# Mutating a nanobody against a clostridial phospholipase C/D domain protein

The target was a phospholipase C/D domain-containing protein from Clostridia: MAGYVIHLAVAESYIKKHEDDIKDYNRFIEGVIFPDSVSDKAITHYGEKSSKTDLKAFLEDNKIDNDYNKGYFLHLVTDYIFYNKLLKYFSKDIYNDYDILNEKLQKKFNVTLPENIKDKVFYKEGKTKVLKLENIIKFIEDVSDYKLDEIKERILDNDNYWLEIKELREI

The starting binder was a nanobody: EVQLVESGGGLVQAGESLRLSCAASGSVSSFNVVGWYRQPPGKQREGVAAILKNGGIKYAESVKGRFAISKANAKNTVYLQMNSLRPEDTAVYYCKVDDDFGEYWGQGTQVTVSS

The site combined helices and loops. The target's F34, V38, I43, Y46, Y68 and Y72 offered nonpolar surface to the nanobody's first two binding loops, CDR1 and CDR2, with target N62 and N69 supplying hydrogen bonds. The third loop, CDR3, met target S39 and N116.

All structures and binding outcomes here were computed rather than measured. Residues are numbered sequentially along each chain, not by an antibody scheme. Each mutant was built on, and compared with, the best binder so far, called the reference.

## 1. L52I+K53Y

Two changes were made to CDR2, L52I+K53Y, and the predicted outcome was a steep decline in binding. Binder L52 had rested against target F34, I43 and Y72, and binder K53 against F34. The mutant could not be placed reliably. Isoleucine's branch near the backbone or tyrosine's bulky ring may have fitted poorly, but their effects could not be separated.

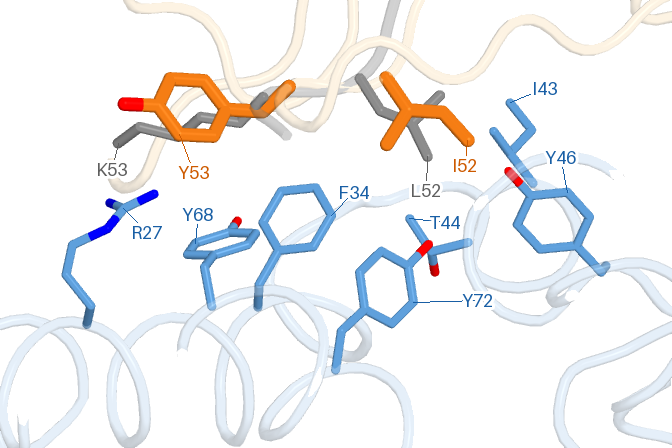
L52I+K53Y near target F34, I43 and Y72, with old side chains in gray, new ones in orange and target residues in blue. Throughout, dashed lines are the polar contacts of just the one model drawn; the discussion ignores those that don't recur across predictions.

## 2. G56S

G56S pushed predicted binding upward. Glycine at this CDR2 position had only grazed target N62, whereas serine formed a hydrogen bond with it. A small hydroxyl group apparently reached the amide while adding little bulk. This mutant became the reference.

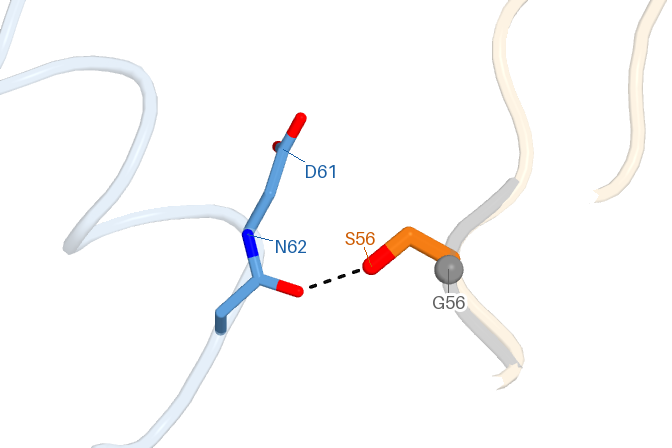
G56S beside target D61 and N62.

## 3. V33N+K58M

The V33N+K58M mutant was expected to bind far more weakly than the reference. In CDR1, V33 had leaned on target V38. In CDR2, K58 had hydrogen-bonded to the backbone of target I43 and lain against target Y46. No dependable binding arrangement emerged. Asparagine made a greasy position polar and methionine removed a hydrogen-bond donor, so either could have been responsible.

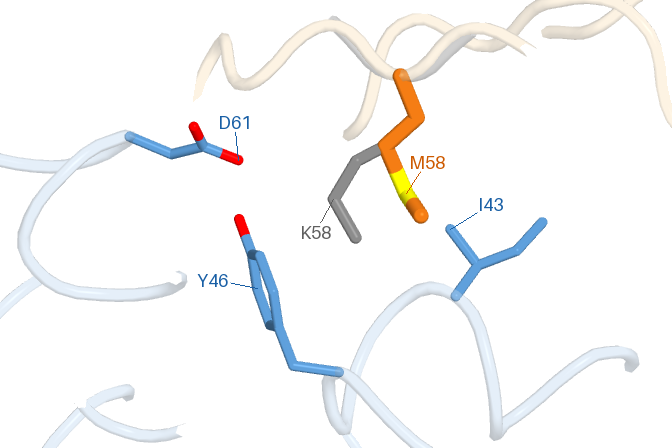
K58M laid onto the earlier design's pose, near target I43, Y46 and D61.

## 4. K96R

Grafting K96R onto the reference loosened its modelled grip. Both lysine and arginine at this CDR3 position hydrogen-bonded to target S39. Elsewhere, binder K58 gained packing against target I43, while binder E103 lost its packing against S39. Arginine's broader tip may have disturbed the side chains gathered around that serine, even though the charge was conserved.

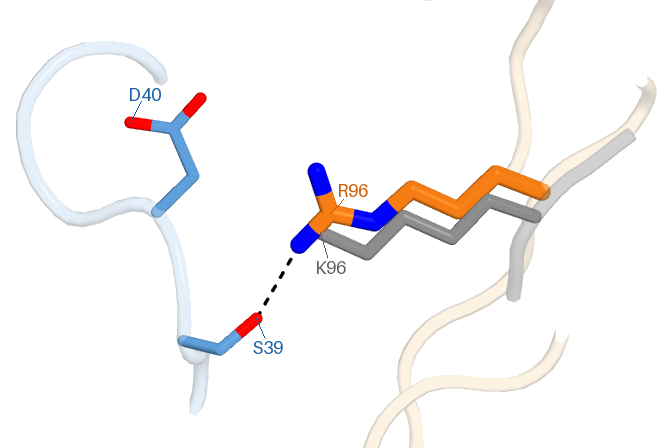
K96R beside target S39 and D40.

## 5. S56Q+E103S

S56Q+E103S gave a much poorer predicted binder. Glutamine at binder position 56 lay against target D61 and gave up the hydrogen bond to N62, perhaps because it was too long. In CDR3, serine at 103 kept glutamate's hydrogen bond to target S39 but lost its packing there. Either loss could have contributed.

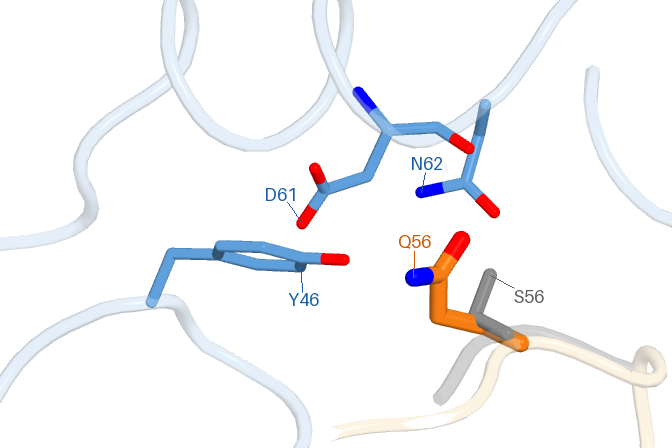
S56Q with target Y46, D61 and N62.

## 6. K53Q+S56N

Under K53Q+S56N, interaction with the target was predicted to be disfavoured. Binder Q53 still touched target F34 and added a hydrogen bond to Y68, and binder N56 preserved the bond to target N62. Binder V33 also picked up target F34, while binder N54 slipped off target Y72. That loss or the missing positive charge may have mattered, but the contacts did not clearly explain the decline.

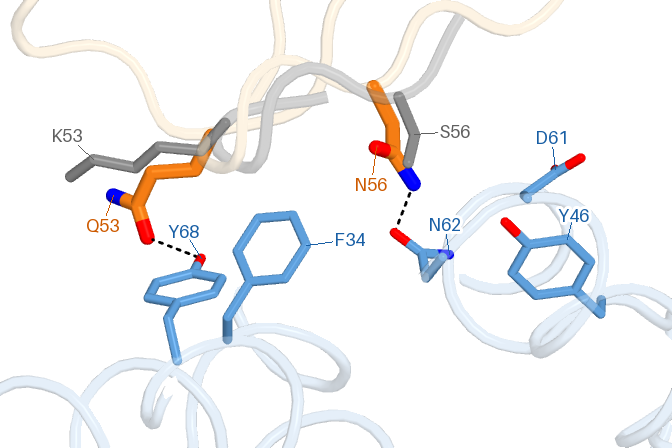
K53Q+S56N near target F34, N62 and Y68.

## 7. N32L+L52R

The binder received N32L+L52R, and computed binding fell sharply. In the reference, CDR1's N32 had touched target F34 and hydrogen-bonded to the backbone of target S37, while binder L52 sat against target I43. The mutant's position on the target was too uncertain to read contacts from. A long, charged arginine facing isoleucine was a plausible mismatch, though this pair alone could not show it.

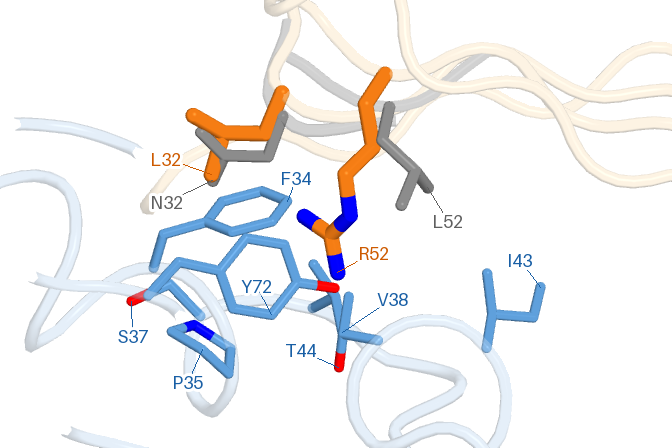
N32L+L52R laid onto the earlier design's pose, near target F34, S37, V38 and I43.

## 8. K58I+K96R

K58I+K96R drove predicted binding far downward, leaving no trustworthy complex. Binder K58 had engaged target Y46 and the backbone of I43, and binder K96 had bonded to target S39. K96R alone had caused a smaller decline, which suggested that K58I added damage. Isoleucine lacks both lysine's reach and its hydrogen-bonding tip.

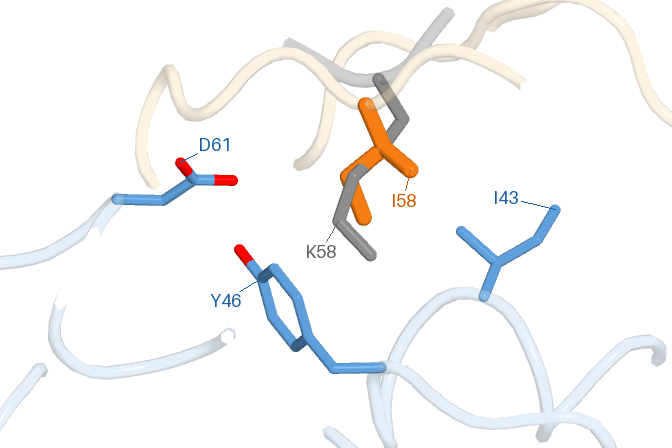
K58I beside target I43, Y46 and D61.

## 9. D98N

The D98N mutant was expected to bind more weakly than the reference. This CDR3 aspartate had hydrogen-bonded to both the backbone and the side chain of target S39. Asparagine kept the side-chain bond and touched target V38, but lost the backbone bond. A carboxylate has two accepting oxygens to an amide's one, which probably suited this loop better.

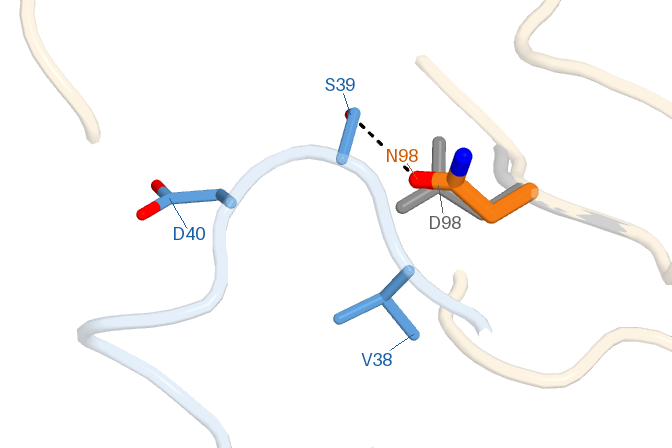
D98N with target V38, S39 and D40.

## 10. N54E+S56H

Adding N54E+S56H to the reference greatly loosened its predicted grip. In CDR2, N54 had hydrogen-bonded to target N62 and N69 while nestling against Y68 and Y72, and binder S56 had also bonded to N62. The mutant found no convincing placement. Both replacements were larger, and glutamate cannot donate a hydrogen bond as asparagine does, so they may have broken up a closely fitted polar network.

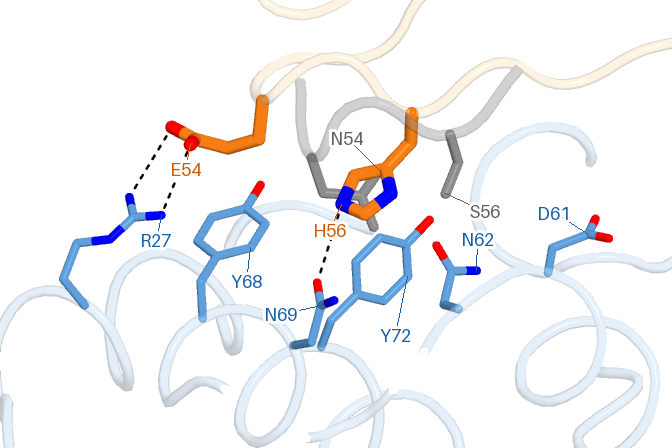
N54E+S56H among target N62, Y68, N69 and Y72.

## 11. N54L+D100H

With N54L+D100H, the nanobody was modelled as a far poorer binder, and its docking was unresolved. Leucine could not supply binder N54's side-chain bonds to target N62 and N69, a plausible cause. However, CDR3's D100 had touched target N116 and used its backbone to bond to target K120, so histidine might also have interfered.

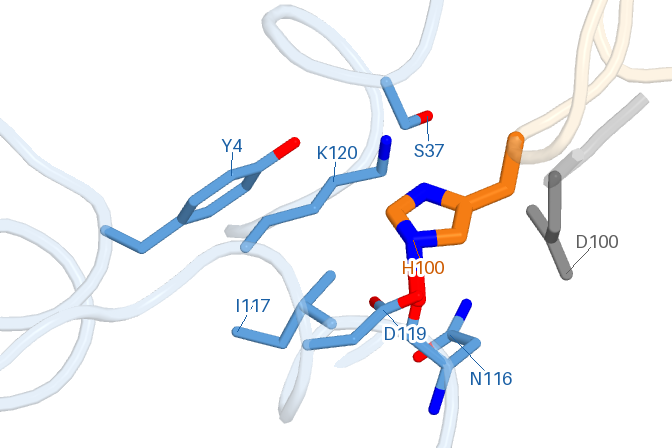
D100H near target N116, I117, D119 and K120.

## 12. N32L+D100N

Under N32L+D100N, the computed interaction was favoured. Binder L32 gave up the hydrogen bond to the backbone of target S37 and instead packed across F34, S37 and V38, a largely nonpolar patch suited to leucine. Binder N100 stayed against target N116 and hydrogen-bonded to it, though the bond to target K120 disappeared. The binder's V33, K53 and F101 also gained contact with target I43, Y68 and N116, respectively.

Neither mutation could be credited alone, and both joined G56S in the reference. Leucine's acceptance here also made L52R the likelier culprit in mutant 7.

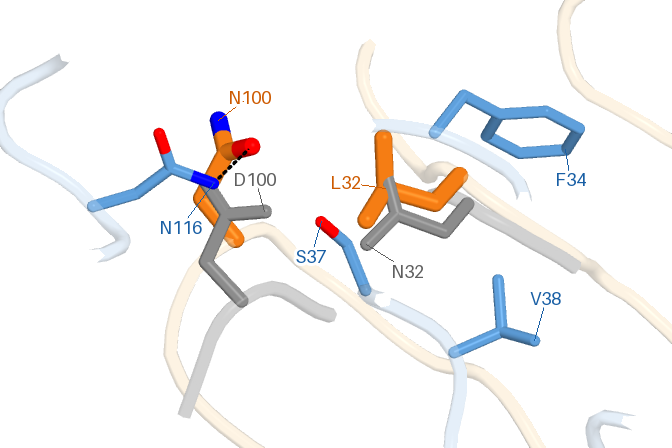
N32L+D100N with target F34, S37, V38 and N116.

## 13. S30K+D99W

The next change was S30K+D99W, and the predicted outcome was an improvement. Neither position, in CDR1 and CDR3 respectively, made lasting contact with the target before or after. Binder F101, however, settled against target Y4, S37 and I117. Meanwhile, binder N100 lost its hold on target N116, and the binder's framework Y37 lost a hydrogen bond to target D40.

The benefit seemed indirect, perhaps a reshaping of CDR3 that seated the phenylalanine better. Both mutations were carried into the reference.

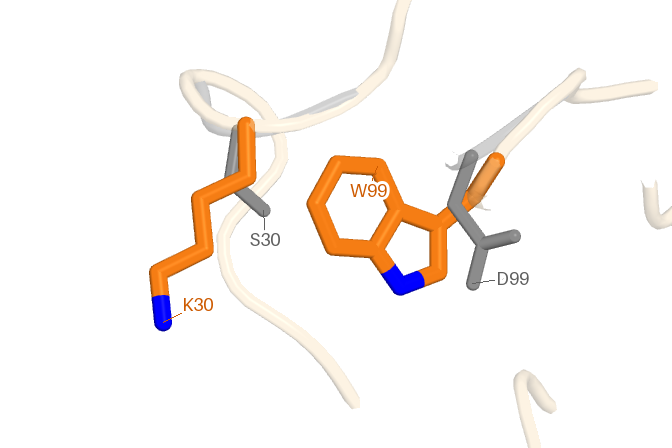
S30K+D99W, with no target residue close enough to be drawn.

## 14. L52F+N54A

L52F+N54A sent modelled binding steeply downward, with no reliable bound structure. Alanine removed the binder amide that had bonded to target N62 and N69, along with much of the surface facing Y68 and Y72. Phenylalanine put a rigid ring where binder L52 had met target I43. A cavity, crowding or both could have explained the result.

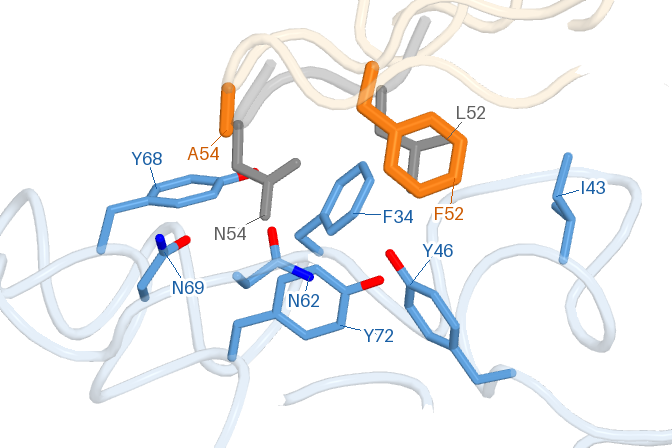
L52F+N54A near target I43, N62, Y68, N69 and Y72.

## 15. L32P+A50G

The L32P+A50G mutant was predicted to bind much more weakly, and its orientation remained uncertain. Binder L32 had covered target F34, S37 and V38, whereas CDR2's A50 had merely brushed target I43. Proline restricts a backbone and glycine frees it, so altered loop shapes may have compounded the loss of leucine.

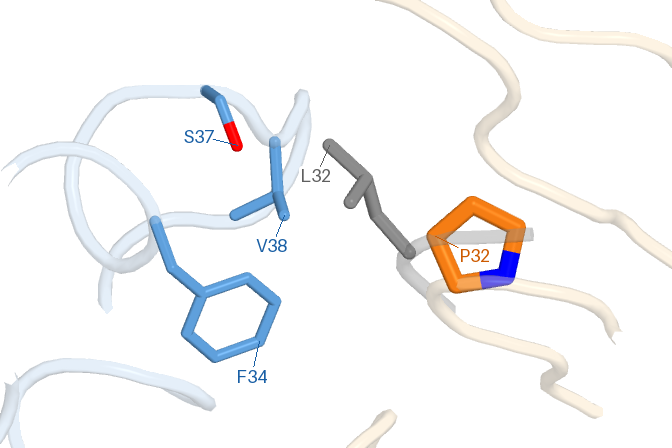
L32P beside target F34, S37 and V38.

## 16. F101E

Putting F101E into the reference severely weakened its computed grip. The CDR3 phenylalanine had lain against target Y4, S37, I117 and K120. Glutamate still touched S37 and K120 and hydrogen-bonded to Y4, but lost the packing with Y4 and I117. The new bond apparently could not repay the cost of replacing a ring with a charge in partly nonpolar surroundings.

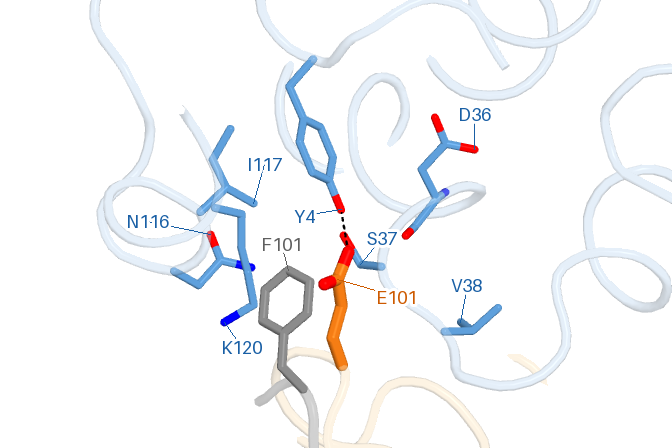
F101E among target Y4, S37, I117 and K120.

## 17. L52W

L52W yielded a far poorer predicted binder. Leucine had fitted against target I43, but with tryptophan no credible complex formed, suggesting too little room for a double ring. This single mutation showed the position's sensitivity, consistent with the earlier pairs containing isoleucine, arginine or phenylalanine there.

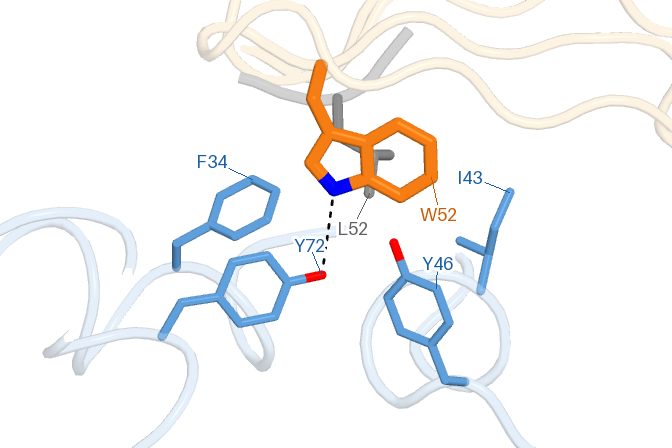
L52W near target F34, I43, Y46 and Y72.

## 18. F101K

Under F101K, the modelled interaction was disfavoured. Lysine formed a salt bridge with target D119 but surrendered the ring's packing against target Y4, S37, I117 and K120. Binder L32 also lost touch with target V38. The salt bridge may explain why lysine cost less than glutamate, yet neither matched phenylalanine.

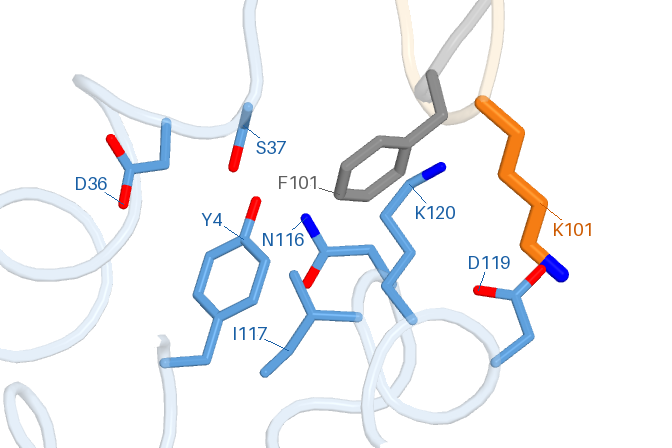
F101K with target Y4, I117, D119 and K120.

## The final design

The best design was mutant 13, carrying S30K+N32L+G56S+D99W+D100N, and it was predicted to bind far better than the start.

Its sequence was: EVQLVESGGGLVQAGESLRLSCAASGSVSKFLVVGWYRQPPGKQREGVAAILKNGSIKYAESVKGRFAISKANAKNTVYLQMNSLRPEDTAVYYCKVDWNFGEYWGQGTQVTVSS

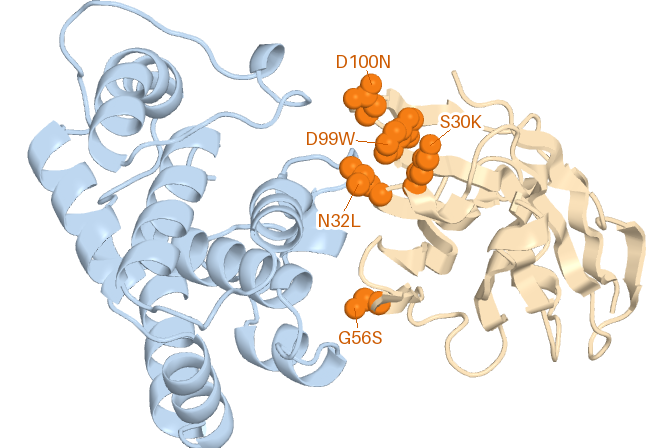
The final complex, with the target in pale blue, the binder in pale orange and side chains that differ from the start as orange spheres.

## What this target wanted

The predictions favoured well-fitted nonpolar side chains at three places: binder L32 and V33 on the target's F34 to V38 stretch, binder L52 on target I43, and binder F101 against target Y4 and I117. That last contact appeared with S30K+D99W, so residues outside the interface seemed to matter too.

They also favoured specific polar partners. In CDR2, these were asparagine at 54 for target N62 and N69, a small serine at 56 for N62, and lysine at 58, which ended up hydrogen-bonded to target Y46 and salt-bridged to D61. The evidence for binder positions 32, 33, 54 and 58 came only from paired mutations. In CDR3, K96, D98 and E103 converged on target S39.

The changes to avoid, according to the predictions, were extra bulk at binder position 52, either charge at 101, and probably longer side chains at 56 or loss of the amide at 54. Around target S39, even the conservative binder swaps K96R and D98N lowered predicted binding.